# Mutating a nanobody against an Aurantimonas carrier domain

The target is a carrier domain-containing protein from Aurantimonas.

Target sequence: MTTMTDSDSESRVAAIVADILGVDPGAITPATRADEVASWDSFALVRIVFALEAEFGVRLTMAEIEAIDGVPALLRAVGIDRLRDAKGR

Starting nanobody, numbered sequentially: QVQLAESGGGLVQPGGSLRLSCSASGGDVILPEMGWYRQAPGKQRELVASIGLFVKGKTNYADSVKGRFTISRDNVEKRVYLEMNNLKPEDTAVYYCNARALLSEYWGQGTQVTVSS

Backbone model:
């Protein structure tokens, strides 16, 4: 059973990011950079990280968090390999 | 239960330089913002500089220190620094390290900076 897991993960990440940043869902794409969105500050970043950890069952290190510069980094952080390694929920 | 410890204060002549350091310890808490405030005798505590989790991203400086002070942080070691150049007598104050988590705020005990001839 092959699915479009990457597309589903991208949609879930974009929705969470858009909600926390207070922007329209369509304004966030898989390529969106943090510096392109004015409301993406350090507090928003931390809220996004916590929400993604809860949604995808992952746990990010501080080094990984400080390297997040946009949605591409978030997508890498919630990838299938990370979900299995974190064994969150 | 984050604890903040400042160092680097002291007595310096006008035009001189000091480097303040603050270390955060205790707990596994993410600190989206760290910074420095100061309080001179008889005055309200005021922001001097703040810096966000992005190292080069969001710095904020009081107008009175722009171009003379530089804030930086080491996120892995949980430290924040304030490089103070071209110091003036009006910079004399107790300098406090500050850190903000999502739901809490932490203060150091303060370090005295005195700029006098």
């Amino acid at each position: 059973m092959t699915t479009m897991t990457d597309s589903d993960s991208e949609s879930r990440v974009a929705a969470i990011v858009a909600d926390i940043l207070g922007v329209d869902p369509g304004a966030i794409t898989p390529a969106t950079r943090a510096d392109e969105v004015a409301s993406w500050d350090s507090f928003a970043l931390v809220r996004i990280v916590f929400a993604l950890e809860a949604e995808f069952g992952v746990r990010l290190t501080m080094a990984e968090i400080e390297a997040i510069d946009g949605v591409p980094a978030l997508l890498r952080a919630v990838g299938i390999d990370r979900l299995r390694d974190a064994k969150g929920r | 239960q984050v604890q903040l410890a400042e160092s680097g204060g002291g007595l310096v002549q006008p035009g001189g330089s000091l480097r303040l350091s603050c270390s955060a310890s205790g707990g596994d808490v993410i600190l989206p913002e760290m910074g420095w405030y100061r309080q001179a005798p008889g005055k309200q505590r005021e922001l001097v500089a703040s810096i966000g989790l992005f190292v080069k991203g969001k710095t904020n400086y009081a107008d009175s220190v722009k171009g003379r002070f530089t804030i930086s942080r080491d996120n892995v070691e949980k430290r924040v620094y304030l490089e103070m150049n071209n110091l003036k007598p009006e910079d004399t104050a107790v300098y406090y390290c500050n850190a903000r988590a999502l739901l809490s705020e932490y203060w150091g005990q303060g370090t005295q900076v005195t700029v006098s001839s």

All structures and binding outcomes here came from computed predictions, not measurements.

## 1. Position 33

With leucine in place of the nanobody's Glu33, predicted affinity fell. Both side chains rested against the target's Phe43, and the nanobody's Phe54 even gained contacts, so the interface offered no clear explanation.

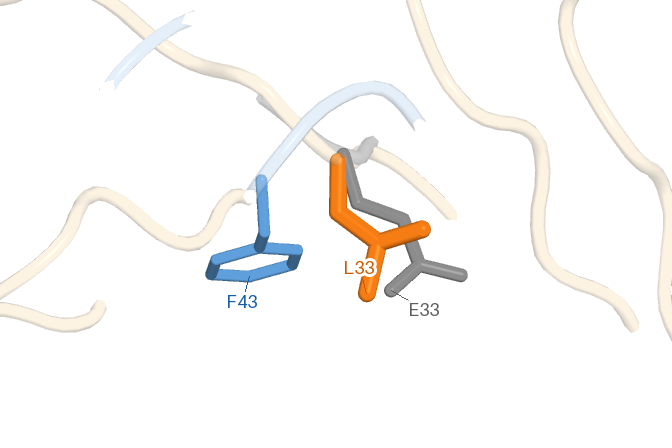
Leucine in place of Glu33 beside Phe43, with the old side chain gray, the new one orange and target residues blue. Dashes in these pictures mark polar contacts in a single prediction; the text counts only contacts that most of the models share.

## 2. Position 28

Isoleucine in place of Asp28, in CDR1, sent predicted affinity down sharply. The mutant could not be placed reliably on the target. Since Asp28 had made no lasting contact, no lost interaction accounted for this.

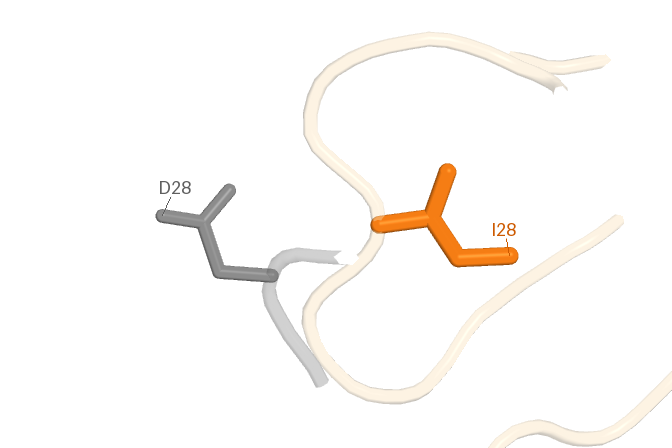
Isoleucine in place of Asp28, overlaid on the parent's pose, with no target residue close enough to show.

## 3. Position 58

Predicted affinity rose with glutamate in place of Lys58, in CDR2. The lysine had no stable partner, whereas glutamate lay against the target's Asp41 and Ser42 and hydrogen-bonded to the serine's side chain and backbone. Those bonds probably outweighed the cost of approaching another acid. This mutant became the parent.

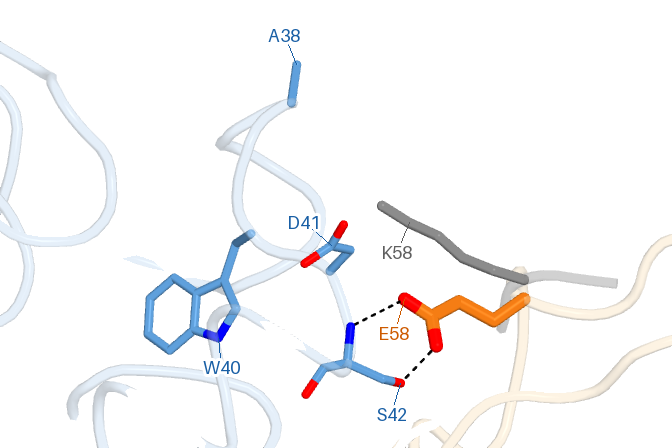
Glutamate in place of Lys58, near the target's Ala38, Trp40, Asp41 and Ser42.

## 4. Position 102

Tyrosine in place of Leu102, in CDR3, caused a large fall in predicted affinity. Leucine had nestled among the target's Phe43, Val46, Arg47 and Phe50; tyrosine kept only Arg47, and the nanobody's Phe54 changed partners. The rigid ring may have fitted this largely hydrophobic patch poorly.

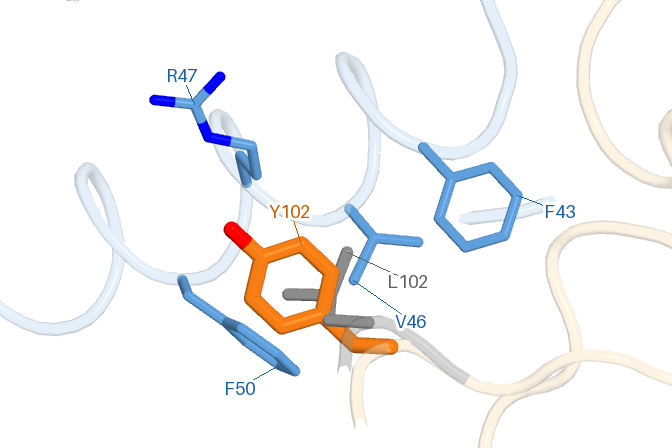
Tyrosine in place of Leu102, with the target's Phe43, Val46, Arg47 and Phe50.

## 5. Positions 32, 52 and 58

This mutant had aspartate in place of both Pro32 and Gly52, plus arginine in place of Glu58. Predicted affinity fell steeply, and no dependable pose emerged. Pro32 had covered the target's Ser42, Phe43 and Val46, an unpromising spot for a charge, and Gly52 had grazed Ser42. Losing Glu58's hydrogen bonds could also have hurt.

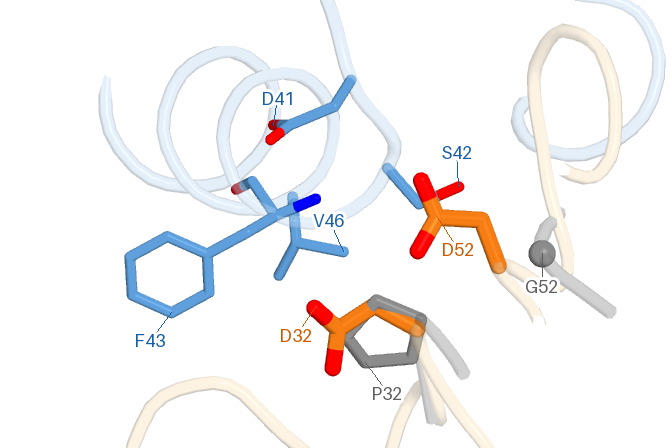
Aspartates in place of Pro32 and Gly52, near the target's Asp41, Ser42, Phe43 and Val46.

## 6. Positions 53 and 100

Tyrosine in place of Leu53, with leucine in place of Arg100, lowered predicted affinity. Tyr53 preserved the backbone hydrogen bond to the target's Ser42 and the contact with Leu45, and added Met62. Leu100 still met the target's Phe43. However, the nanobody's Phe54 and Glu58 lost some packing, perhaps because CDR2 was nudged aside.

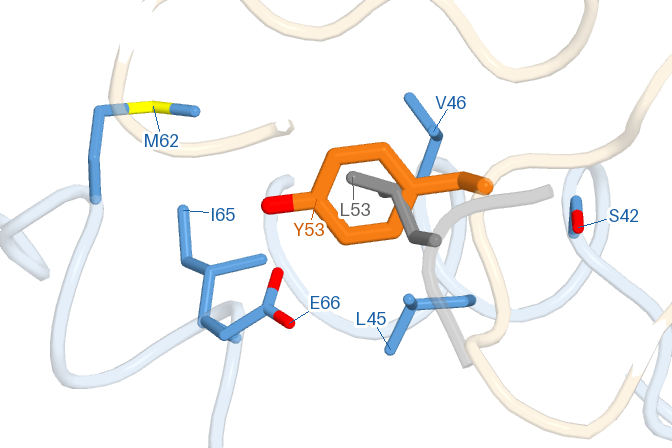
Tyrosine in place of Leu53, near the target's Ser42, Leu45, Val46 and Met62.

## 7. Positions 52 and 58

Predicted affinity dropped with arginine in place of Gly52 and glutamine in place of Glu58. Arg52 formed a salt bridge with the target's Asp41 and touched Ser42 and Phe43. But Gln58 held no contact, and the nanobody's Phe54 left the target's Trp40, Asp41 and Ser42. The salt bridge apparently could not compensate.

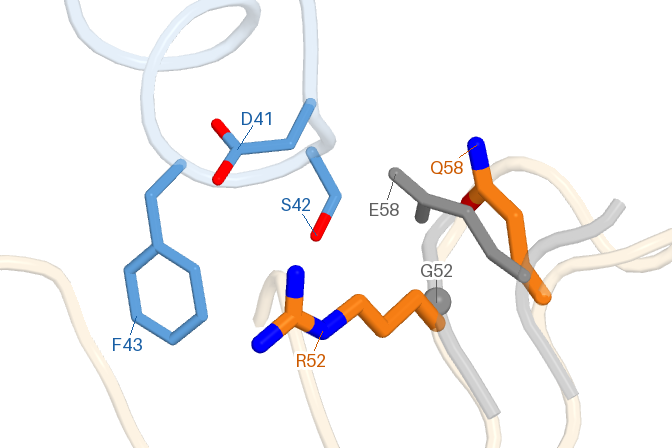
Arginine in place of Gly52 and glutamine in place of Glu58, by the target's Asp41, Ser42 and Phe43.

## 8. Positions 30 and 101

Serine in place of Ile30 and tryptophan in place of Ala101 together cut predicted affinity severely, leaving the pose uncertain. Ile30 had covered the target's hydrophobic Val46, Phe50 and Met62, while Ala101 had only brushed Phe43. Lost packing, added bulk or both could have been responsible.

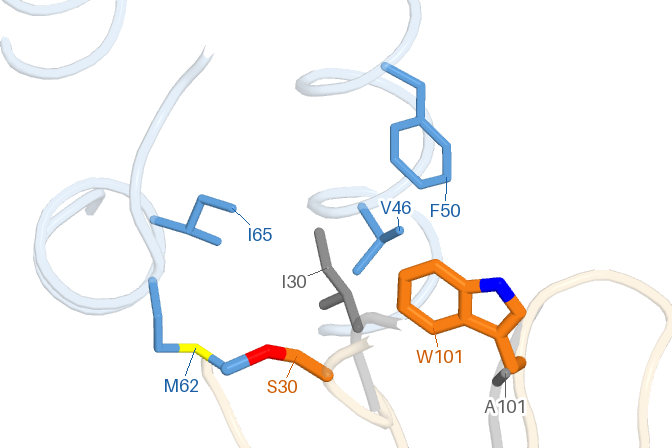
Serine in place of Ile30 and tryptophan in place of Ala101, with the target's Val46, Phe50, Met62 and Ile65.

## 9. Positions 54 and 57

With leucine in place of Phe54 and arginine in place of Gly57, predicted affinity climbed. Leu54 kept the target's Trp40 and Asp41 and made a backbone hydrogen bond to Ser42, but gave up Ala34 and Leu45. Where glycine had no steady partner, Arg57 hydrogen-bonded to the target's backbone at Ala34 and Trp40, a plausible source of the gain. Both mutations were carried forward.

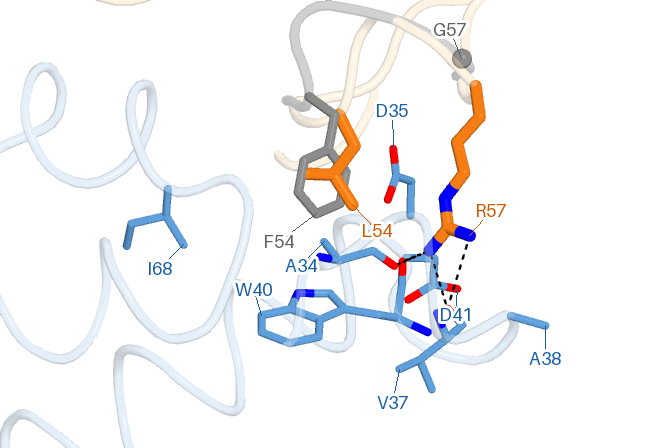
Leucine in place of Phe54 and arginine in place of Gly57, near the target's Ala34, Asp35, Trp40 and Asp41.

## 10. Positions 52, 58 and 101

Alanine in place of Gly52, leucine in place of Glu58 and glycine in place of Ala101 brought a steep fall in predicted affinity. Positions 52 and 101 stayed marginal to the interface. Leucine removed Glu58's like-charge pairing with the target's Asp41, but also its hydrogen bonds to Ser42, which likely mattered more.

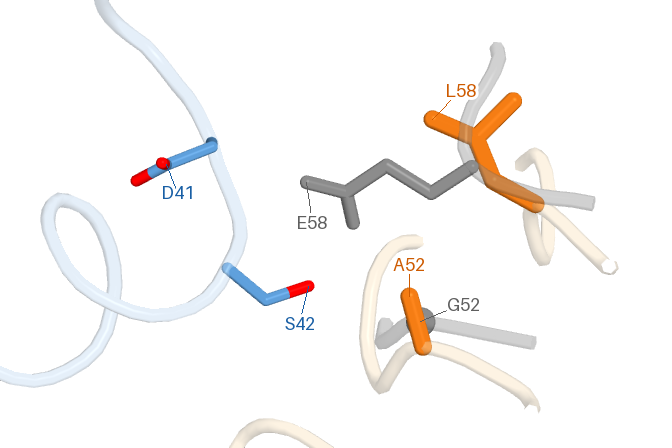
Alanine in place of Gly52 and leucine in place of Glu58, beside the target's Asp41 and Ser42.

## 11. Positions 53, 54 and 102

This mutant combined serine in place of Leu53, glutamate in place of Leu54 and aspartate in place of Leu102. Predicted affinity plunged, with no trustworthy pose. The leucines had covered target residues including Leu45, Trp40 and Phe50, respectively, surfaces that probably suit polar side chains poorly.

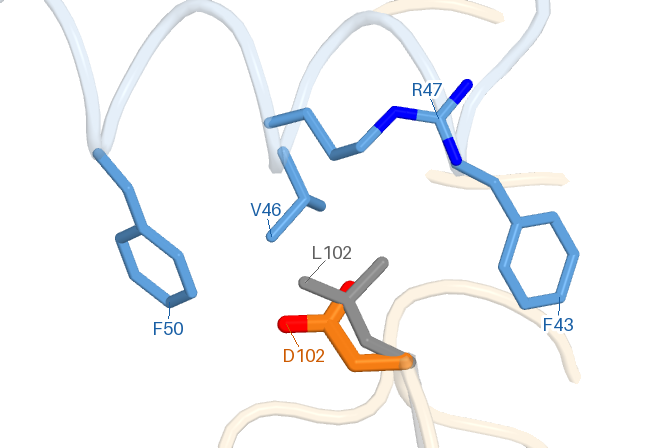
Aspartate in place of Leu102, overlaid on the parent's pose near the target's Phe43, Val46, Arg47 and Phe50.

## 12. Position 102

Predicted affinity fell with lysine in place of Leu102. Leucine's hydrophobic packing vanished, and the new positive charge sat close to the target's Arg47, where repulsion presumably added to the cost.

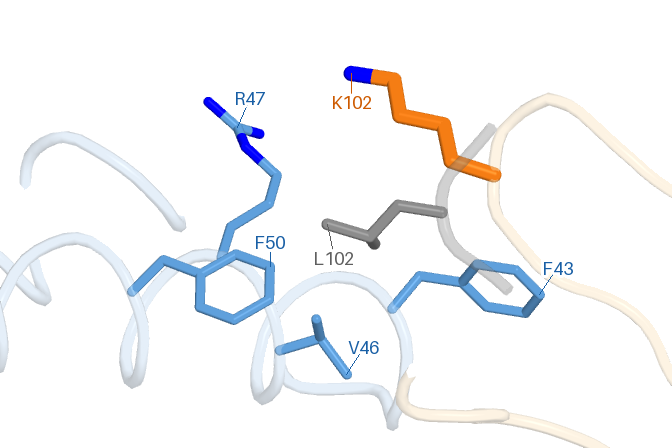
Lysine in place of Leu102, with the target's Phe43, Val46, Arg47 and Phe50.

## 13. Position 30

Leucine in place of Ile30 left predicted affinity about level. It retained the target's Val46 and Phe50 and traded Met62 for Ile65, suggesting that either branched hydrophobic residue could serve. The parent kept isoleucine.

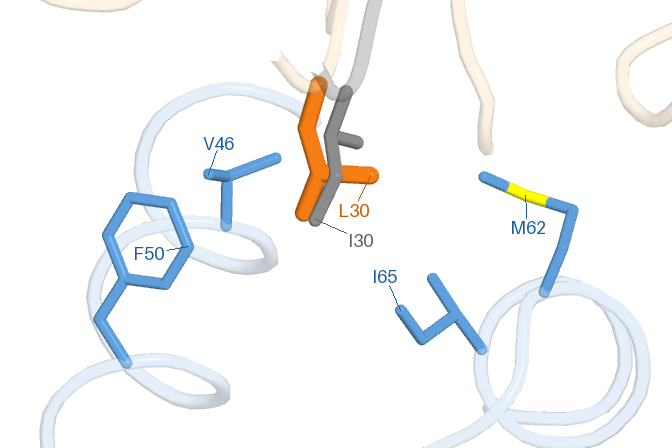
Leucine in place of Ile30, among the target's Val46, Phe50, Met62 and Ile65.

## 14. Positions 32, 33 and 53

With lysine in place of both Pro32 and Leu53, and tyrosine in place of Glu33, predicted affinity fell a long way. No convincing pose remained. The original residues had lain over the target's Ser42, Phe43, Leu45 and Val46, an uncharged stretch that may have resisted burying lysines, though no mutation was isolated.

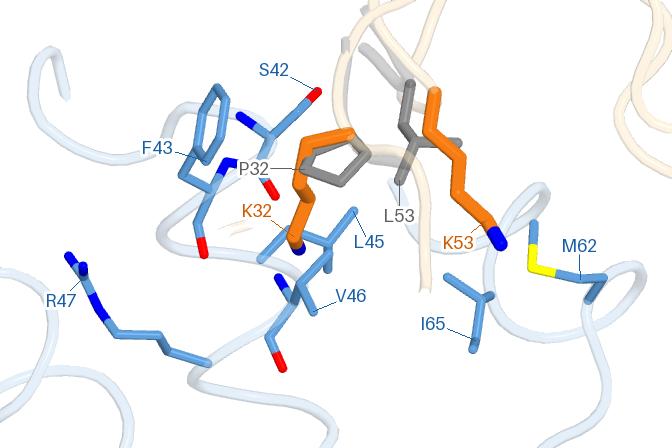
Lysines in place of Pro32 and Leu53, overlaid on the parent's pose near the target's Ser42, Phe43, Leu45 and Val46.

## 15. Position 102

Methionine in place of Leu102 made little difference to predicted affinity. It lost the target's Phe50 but held Phe43, Val46 and Arg47. Nonpolar and flexible, it seemed to adapt where tyrosine and lysine had not. The parent was unchanged.

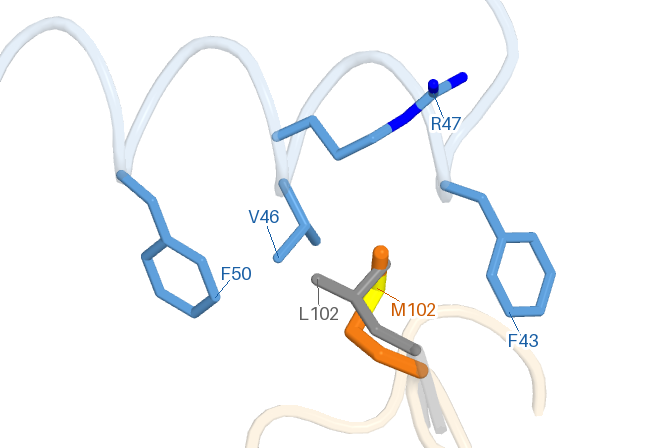
Methionine in place of Leu102, with the target's Phe43, Val46, Arg47 and Phe50.

## 16. Positions 52 and 54

Serine in place of Gly52 and proline in place of Leu54 reduced predicted affinity. Ser52 still only skimmed the target's Ser42, but the pose moved, and Pro54 met the target's Glu66 instead of Trp40 and Asp41. Proline has no backbone NH, which may explain why position 54's hydrogen bond to Ser42 disappeared.

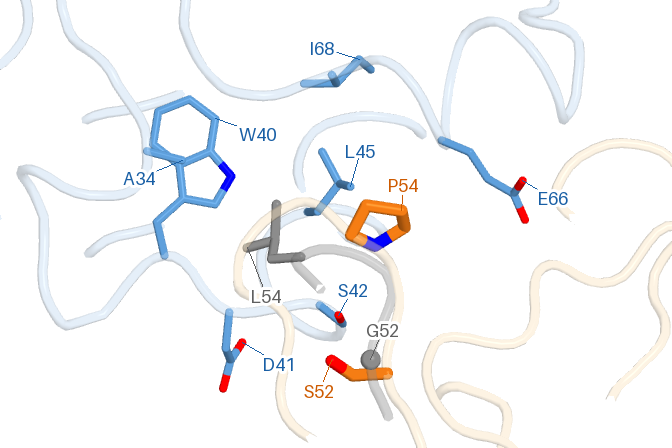
Serine in place of Gly52 and proline in place of Leu54, with the target's Trp40, Asp41, Ser42 and Glu66.

## 17. Positions 28, 54 and 103

Predicted affinity rose with threonine in place of Asp28, phenylalanine in place of Leu54 and serine in place of Leu103. Positions 28 and 103 had no steady contacts before or after. Phe54 kept leucine's interactions and added packing against the target's Ala34, Ser42 and Leu45. That made the ring the likeliest contributor, though it was not tested alone. This mutant became the parent.

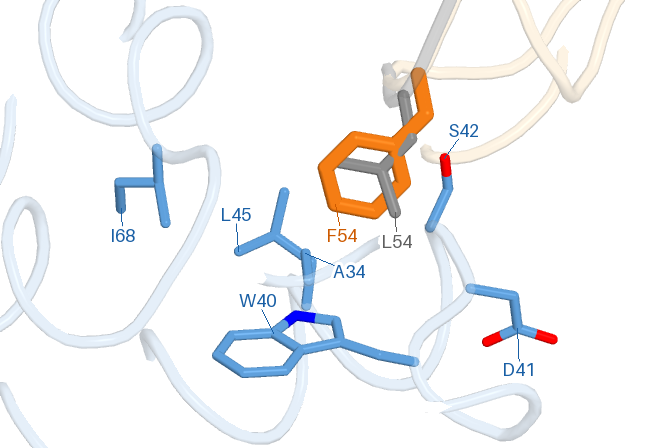
Phenylalanine in place of Leu54, among the target's Ala34, Trp40, Asp41, Ser42 and Leu45.

## 18. Positions 28, 54 and 102

Glutamate in place of Thr28, methionine in place of Phe54 and arginine in place of Leu102 made predicted affinity fall. Position 28 remained without a partner. Met54 lost the target's Ala34 and Leu45, while Arg102 abandoned the hydrophobic residues and sat against the target's like-charged Arg47. Either loss could have contributed.

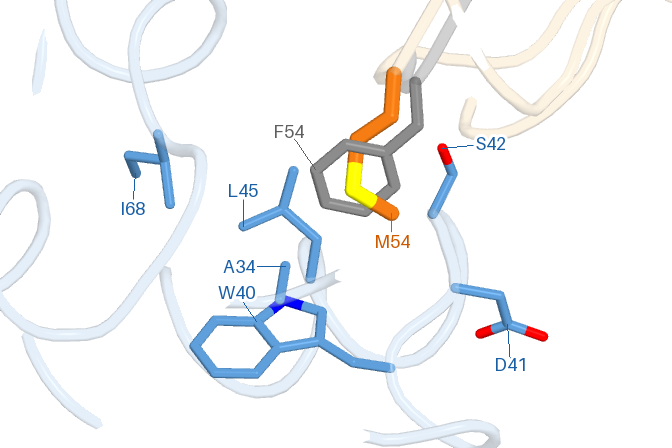
Methionine in place of Phe54, among the target's Ala34, Trp40, Asp41, Ser42 and Leu45.

## What this target wants

Mutant 17 was the best overall, with a confidently modelled interface and far higher predicted affinity than the start. It differed from the start at Thr28, Arg57, Glu58 and Ser103.

Final sequence: QVQLAESGGGLVQPGGSLRLSCSASGGTVILPEMGWYRQAPGKQRELVASIGLFVKRETNYADSVKGRFTISRDNVEKRVYLEMNNLKPEDTAVYYCNARALSSEYWGQGTQVTVSS

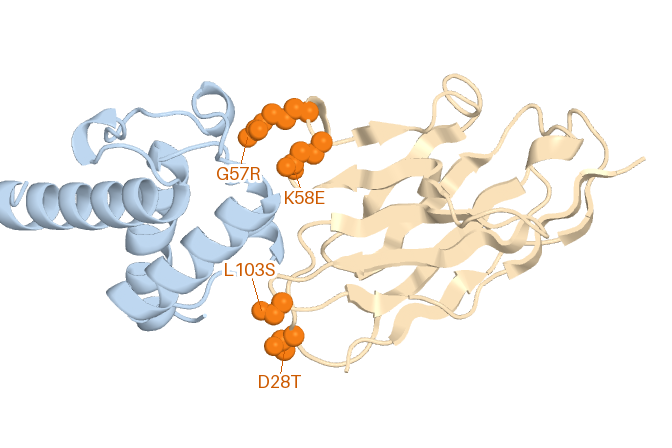
The final complex, with the target pale blue, the nanobody pale orange and side chains differing from the start as orange spheres.

The predictions favored nonpolar cover for the target's Phe43, Leu45, Val46 and Phe50: isoleucine or leucine at nanobody position 30, proline at 32, leucine at 53, and leucine or methionine at 102. Glu33 and Arg100 also flanked the target's Phe43, and framework Asn75 hydrogen-bonded to its Glu66.

Around the target's Trp40, Asp41 and Ser42, they favored glycine at nanobody position 52, phenylalanine at 54, arginine at 57 to reach the target backbone, and glutamate at 58 to hydrogen-bond with Ser42.

They disfavored tyrosine or a positive charge at 102, leucine at 33 and isoleucine at 28. Combinations that replaced Gly52 or Glu58, or put charges on the hydrophobic face, also lowered predicted affinity.